Nanobody side-chain swaps against an HxlR-type helix-turn-helix protein

The target is an HTH hxlR-type domain-containing protein from the Bacteroidota/Chlorobiota group, possibly one domain of a longer chain. The site spans helices, strands and a proline-rich loop. All structures and binding effects described here come from computation, and none is an experimental observation.

Target sequence: MKEKKEISLEKPCSVGKAMGIIKGRWSFPIIRALMQETLRFKELERAVFSINTRMLVKELKELANEGLITRKAYATVPPTVEYSLTEKGRALRPVIAEIEKWSANFL

Starting nanobody, numbered sequentially along the chain: QLQLVESGGGLVQAGGSLRLSCTASGSTGPNGWFRQGPGKEREFVAYIDSWDGNTYYADSVKGRFTISRDNAKNTLYLQMNSLKSEDTAVYYCAASEDESGESWVWGKGTRVTVSS

In silico complex, binder last:
Amino acid sequence: MKEKKEISLEKPCSVGKAMGIIKGRWSFPIIRALMQETLRFKELERAVFSINTRMLVKELKELANEGLITRKAYATVPPTVEYSLTEKGRALRPVIAEIEKWSANFL
Amino acid sequence: QLQLVESGGGLVQAGGSLRLSCTASGSTGPNGWFRQGPGKEREFVAYIDSWDGNTYYADSVKGRFTISRDNAKNTLYLQMNSLKSEDTAVYYCAASEDESGESWVWGKGTRVTVSS
């Protein structure tokens, strides 16, 4: 009778942990758009295919909560808000590149 | 529909204090105070970010004005101390619909007059 690996299934593996953080339908498209430059909300909304205002607010809050993006406000009339990647968010560049490569080859 | 109602304006002597309030009638709370003096464009006064609670002030009011929120009452405050004649203006509160940082809604304003 061999030992089962049930104890290892009590905690997520490294891939499972990452997917728990980057789990929204638009998470990678948003991060990819921010790889290019710091953007305002409407610029992101235009850059991310088929996202709407409500979905973008939700996705940005989740990404910010996970430390992947920064939201910065400026003292204009009305206030200006910009979004950019953190160091943690920028570290996903190679991951996105491999996803795009796989998609080009198999989808 | 989101509506913002300011209160607390009035006539006050220079050096005095006033506290402005802004109550929202919708789910989105107000975040900022702005003002428009006679013959001037509307200008930034103070802002509190709804995501992280950080506060921002115009240089002209730093150390004299304090912005705060009571989320339970959906109310934004502006405590104005050491008032000067140049603080005379109509004060407006504002909220970003849906918290996007876009689509700002303005209140109707409350008049503050600072006499010497």

Initially, binder Phe34, Arg42, Phe44, Tyr47, Trp104 and Trp106 gather around the target stretch from Ala73 to Pro79. The binder's CDR2 meets target Arg71, while CDR3 reaches across to target Phe41 and Lys42. Each mutant is made from and compared with the current lead, at first the starting nanobody, and its swaps carry forward only if it takes the lead. Swapped residues are always the binder's.

1. Gly101→Val with Glu102→Phe, both in CDR3, is predicted to diminish binding sharply. Gly101 grazes target Arg71, Pro79 and Val81, and Glu102 lies against target Phe41 and Lys42. The mutant cannot be placed reliably, perhaps because the loop has no room for the added bulk.

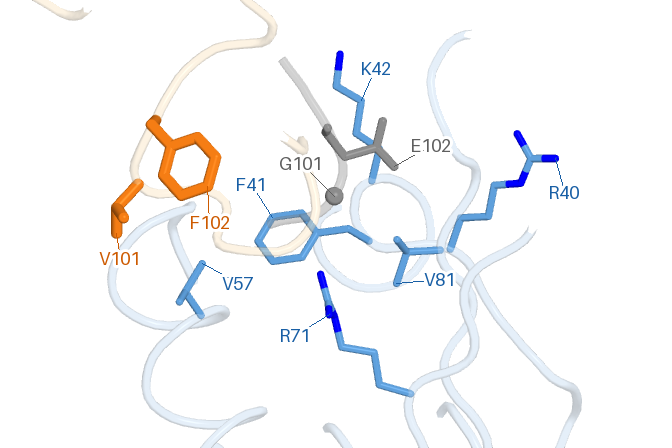
Gly101→Val and Glu102→Phe laid onto the earlier pose near target Phe41, Lys42 and Val81, with old side chains gray, new ones orange and target residues blue. Dashes in these pictures mark polar contacts in a single prediction; only those that persist from model to model count as bonds in the text.

2. Trp51→Asp in CDR2, with nearby Tyr56→Trp, is expected to hurt. Trp51 covers target Leu60, Lys61, Ala64, Arg71 and Tyr83, whereas Tyr56 only brushes target Ala73. No dependable complex emerges. Losing the broad indole surface seems the likelier cause, though the swaps are not separated.

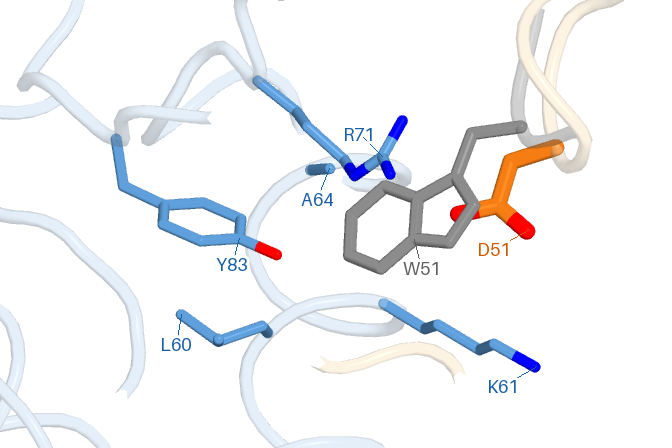
Trp51→Asp beside target Leu60, Lys61, Ala64, Arg71 and Tyr83.

3. Ser103→Tyr in CDR3 is computed to be favorable. The serine has no lasting partner, but tyrosine rests against target Phe41 and Lys42 and hydrogen-bonds to target Glu45, apparently using both ring and hydroxyl. Binder Glu102 also gains a salt bridge to target Lys42, and binder Phe34 reaches target Pro78. This becomes the current lead.

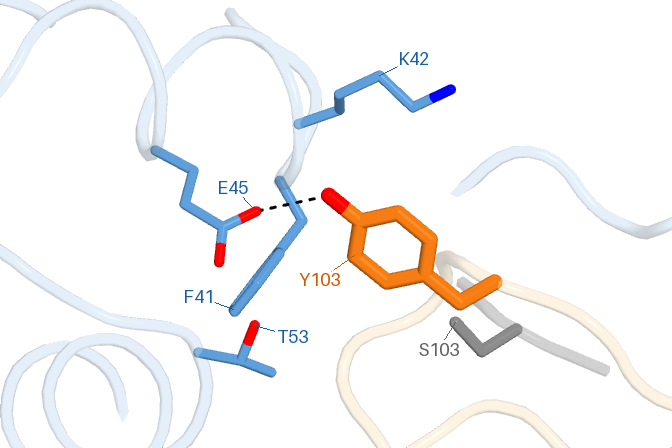
Ser103→Tyr with target Phe41, Lys42 and Glu45.

4. Together, Asp52→Asn, Glu99→Asp and Glu102→Asp are predicted to boost binding. Asp102 keeps a salt bridge to target Arg40 and trades the one to Lys42 for hydrogen bonds to the target backbone at Phe41 and Lys42. Asp99 retains a backbone hydrogen bond to target Arg71 but loses the bridge to target Lys61. Position 52 still has no steady contact, and binder Trp51 leaves target Ala64. The shorter acid may fit better at 102, but no swap is isolated. All three carry forward.

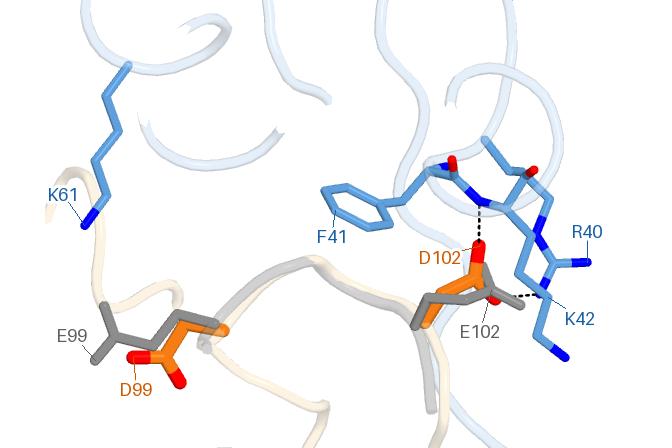
Glu99→Asp and Glu102→Asp near target Arg40, Phe41, Lys42 and Lys61.

5. Tyr103→Val is computed to be unfavorable. Valine only skims target Lys42, giving up the tyrosine's contact with target Phe41 and its hydrogen bond to Glu45. Binder Asp98 picks up target Thr53, which apparently cannot make up for the lost reach.

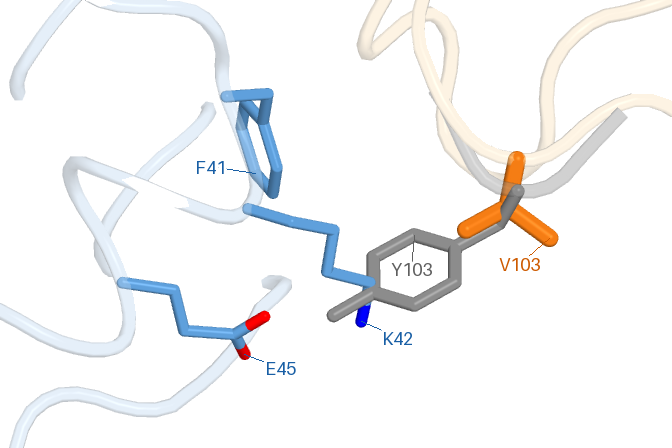
Tyr103→Val beside target Phe41, Lys42 and Glu45.

6. Trp51→Glu is expected to hurt badly. Without the indole spread over target Leu60, Lys61, Arg71 and Tyr83, the binder finds no convincing position. Despite its basic residues, this patch seems to want a broad nonpolar surface more than an opposite charge.

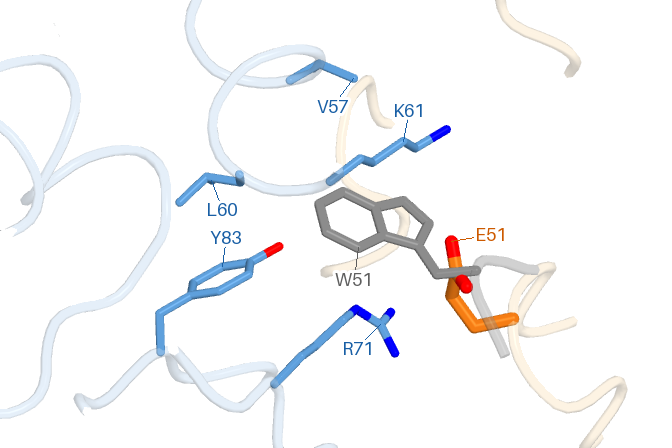
Trp51→Glu among target Leu60, Lys61, Arg71 and Tyr83.

7. Asp99→Tyr is predicted to diminish binding greatly. The aspartate's contact is a backbone hydrogen bond to target Arg71, and the mutant's placement is too uncertain to read. That bond alone does not explain the loss; the ring may crowd the loop, or the negative charge may matter.

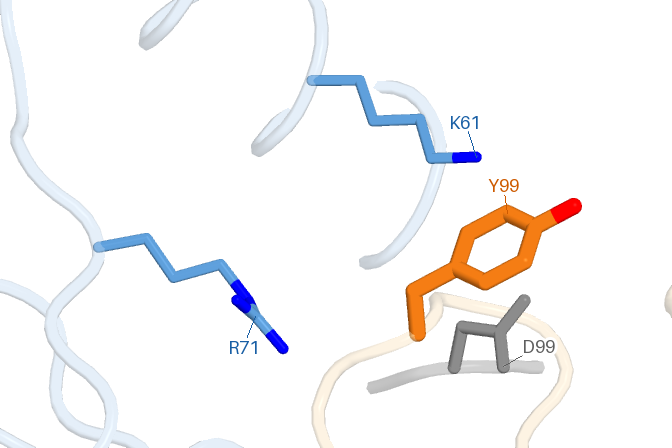
Asp99→Tyr near target Lys61 and Arg71.

8. The CDR3 pair Glu97→Asp and Ser100→Met is computed to be strongly unfavorable. In the current lead, Glu97 touches target Thr53, while Ser100 sits against target Phe41 and makes a backbone hydrogen bond to target Tyr83. The mutant has no trustworthy pose. Methionine may be too large here, although shortening residue 97 could contribute.

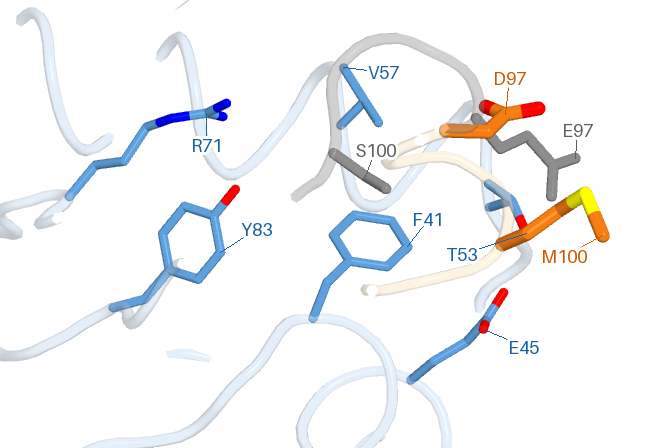
Glu97→Asp and Ser100→Met laid onto the earlier pose, with target Phe41, Thr53 and Tyr83.

9. Combining Gly29→Ser in CDR1 with Glu97→Tyr and Trp104→Phe is expected to hurt severely. Residue 29 stays out of contact, and Tyr97 adds target Phe41 and Val57 to Thr53. Phe104, however, loses the tryptophan's hold on target Pro78 and Pro79, including a hydrogen bond to the Pro79 backbone that a phenyl ring cannot donate. The binder shifts, its Phe44 replacing Phe34 on the target loop, plausibly because that anchor is gone.

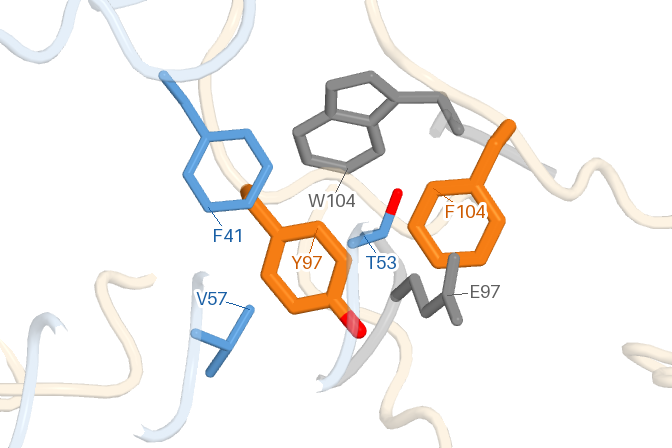
Glu97→Tyr and Trp104→Phe with target Phe41, Thr53 and Val57, the old binder laid onto the new pose.

10. Asp98→Glu plus Gly101→Pro is predicted to diminish binding markedly. Proline contacts target Phe41 and Val81, but Glu98 loosens the contact with target Val57. Binder Asp99 and Ser100 lose their backbone hydrogen bonds to target Arg71 and Tyr83, and binder Asp102 its bridge to target Arg40, although Asp99 gains one to target Lys61. This suggests a distorted loop, perhaps from proline's rigidity.

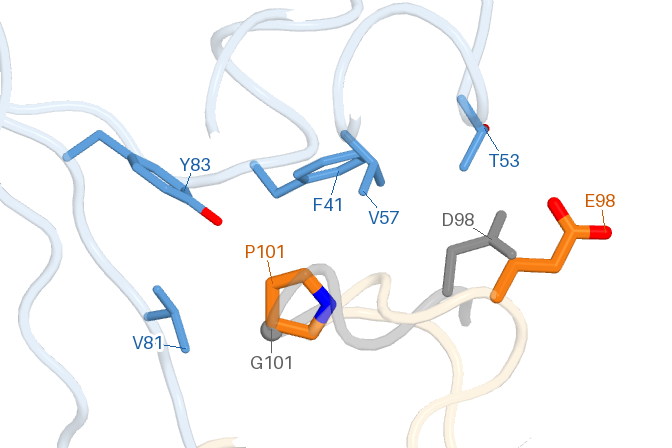
Asp98→Glu and Gly101→Pro near target Phe41, Thr53, Val57 and Val81.

11. Asp98→Met with Trp104→Glu is computed to be highly unfavorable. The original residues meet target Val57 and the Pro78–Pro79 pair, respectively, and the mutant cannot be positioned with confidence. A carboxylate is probably a poor substitute for an indole against prolines, though methionine may share the blame.

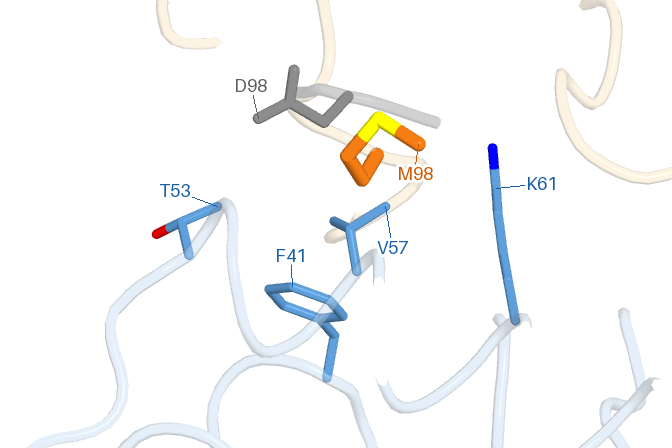
Asp98→Met with target Phe41, Thr53, Val57 and Lys61.

12. Glu97→Tyr with Asp98→Gln is expected to help. The new side chains keep the same target partners, Thr53 and Val57, while binder Asp99 gains a salt bridge to target Arg71. Removing neighboring acids may let Asp99 settle there. Both swaps enter the current lead, which also suggests Tyr97 was not the main problem in mutant 9.

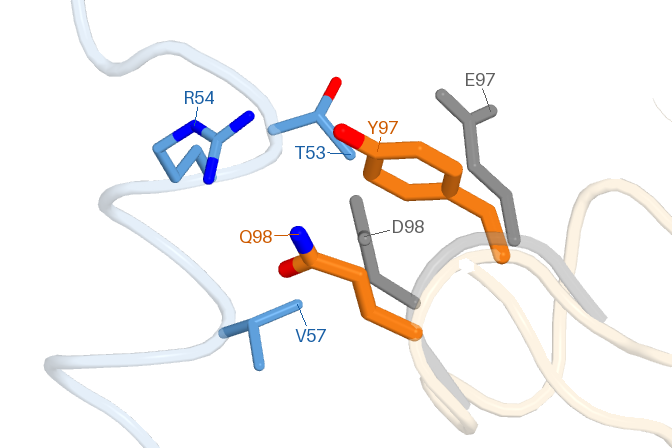
Glu97→Tyr and Asp98→Gln beside target Thr53, Arg54 and Val57.

13. Tyr97→Phe is computed to be roughly neutral. Phenylalanine keeps target Thr53 and adds Arg54 and Val57 on the same helix, without evident benefit. The hydroxyl appears dispensable, but the current lead retains tyrosine.

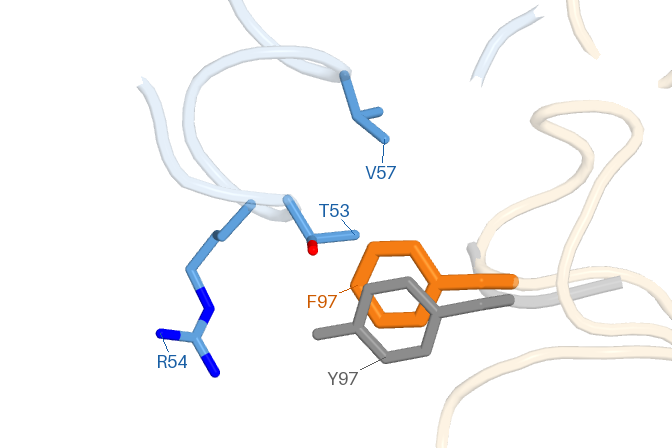
Tyr97→Phe near target Thr53, Arg54 and Val57.

14. Tyr47→Phe, Asp102→Ser and Tyr103→Gly together are predicted to diminish binding steeply. Phe47 preserves the contacts with target Ala73 and Pro79. Ser102 keeps only its contact with target Phe41, losing the salt bridge and hydrogen bonds, while Gly103 disengages and binder Phe34 leaves target Pro78. The CDR3 losses are the likeliest explanation.

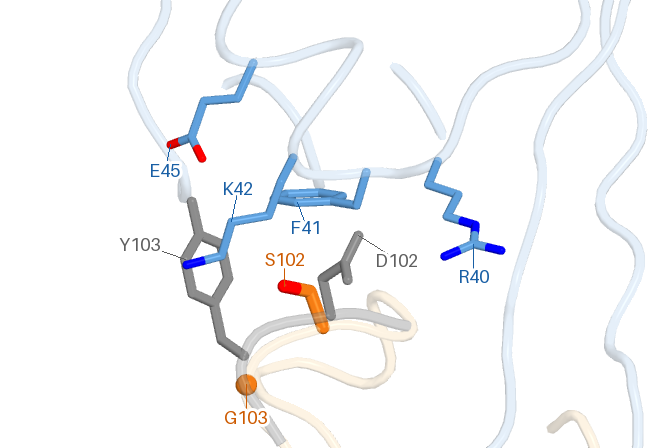
Asp102→Ser and Tyr103→Gly with target Arg40, Phe41, Lys42 and Glu45.

15. The combination of Asp49→Glu in CDR2, Asp99→Trp and Gly101→Val is expected to hurt greatly. Both aspartates form salt bridges to target Arg71 in the current lead, and Gly101 lightly touches target Pro79 and Val81. No reliable arrangement emerges for the mutant, whose larger side chains may overfill this region.

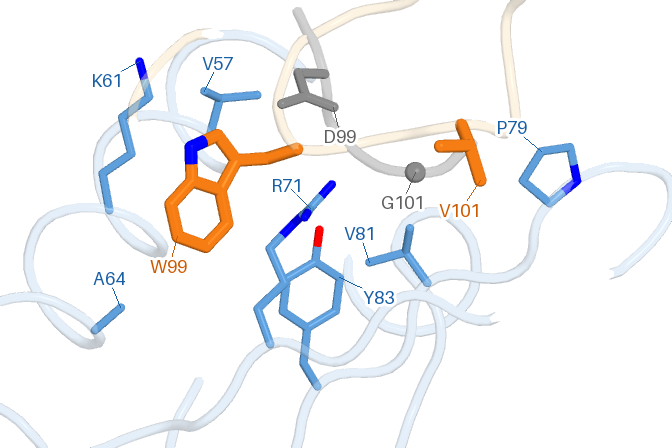
Asp99→Trp and Gly101→Val near target Lys61, Arg71, Pro79 and Val81.

16. Trp51→Gln with Tyr103→Gln is computed to be very unfavorable. Gln51 hydrogen-bonds to target Arg71 but abandons Leu60, Lys61 and Tyr83, and Gln103 merely grazes target Lys42. Binder Asp102 also loses its bonds to target Arg40 and the Phe41 backbone. Flexible amides seem unable to replace this pair of aromatic surfaces.

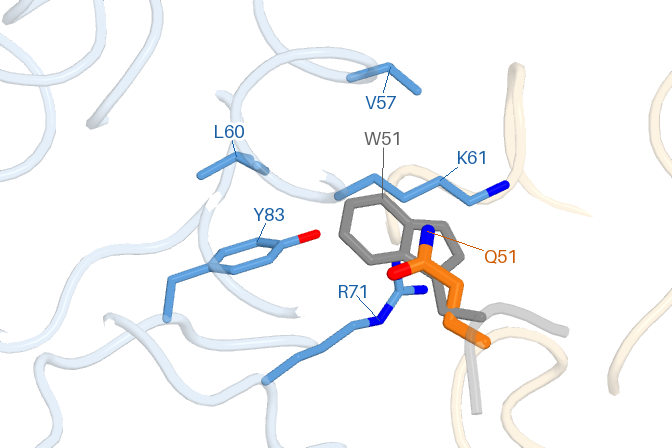
Trp51→Gln among target Leu60, Lys61, Arg71 and Tyr83.

17. Asp49→Arg is predicted to diminish binding drastically. The swap removes the acid paired with target Arg71, and the complex becomes poorly defined. Repulsion between the arginines, along with the extra length, is a reasonable explanation.

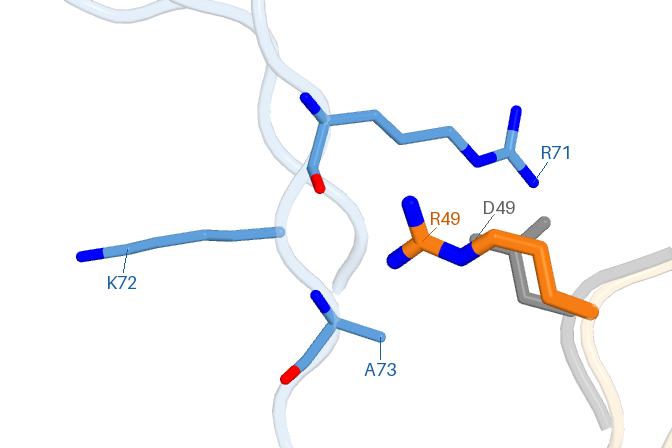
Asp49→Arg laid onto the earlier pose, beside target Arg71, Lys72 and Ala73.

18. Asp49→Ser with Tyr103→His is expected to hurt substantially. Serine reduces the salt bridge with target Arg71 to a hydrogen bond, whereas histidine keeps the tyrosine's contacts with target Phe41, Lys42 and Glu45. That points toward the lost charge at 49, although the smaller ring could also matter.

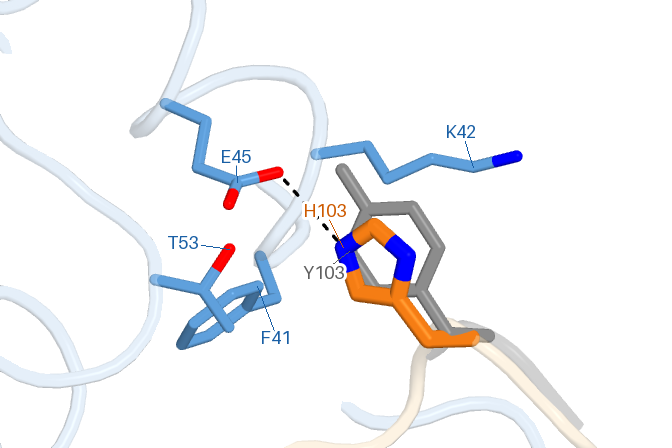
Tyr103→His with target Phe41, Lys42 and Glu45.

The best design overall is mutant 12, carrying Asp52→Asn, Glu97→Tyr, Asp98→Gln, Glu99→Asp, Glu102→Asp and Ser103→Tyr. It is predicted to be far better than the start, with moderate confidence in the modelled interface.

Final sequence: QLQLVESGGGLVQAGGSLRLSCTASGSTGPNGWFRQGPGKEREFVAYIDSWNGNTYYADSVKGRFTISRDNAKNTLYLQMNSLKSEDTAVYYCAASYQDSGDYWVWGKGTRVTVSS

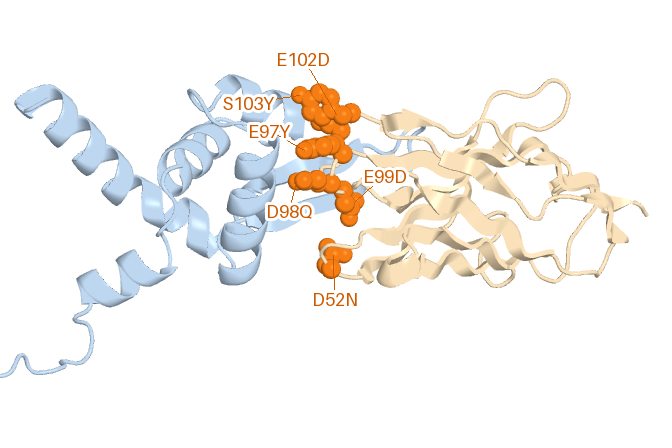
The final complex, with the target pale blue, the binder pale orange and side chains that differ from the start as orange spheres.

The predictions favor a binder that pairs aromatic surfaces with well-placed short acids. Binder Asp49 and Asp99 engage target Arg71, with binder Trp51 covering the adjacent patch. Around target Arg40, Phe41, Lys42 and Glu45, the preferred binder residues are Asp102 and Tyr103, the tyrosine being the only gain isolated by a single swap. The target's proline-rich loop is held by binder Trp104 and the surrounding aromatics, including Phe34, Tyr47 and Trp106. Binder position 97 accepts tyrosine or phenylalanine alongside a neutral Gln98.

In the binder, the predictions argue against removing or reversing the charge at 49, putting polar side chains at 51, or using a large ring at 99 or a small residue at 103. Enlarging Ser100 or Gly101 and replacing Trp104 also look best avoided, though that evidence comes only from combined swaps.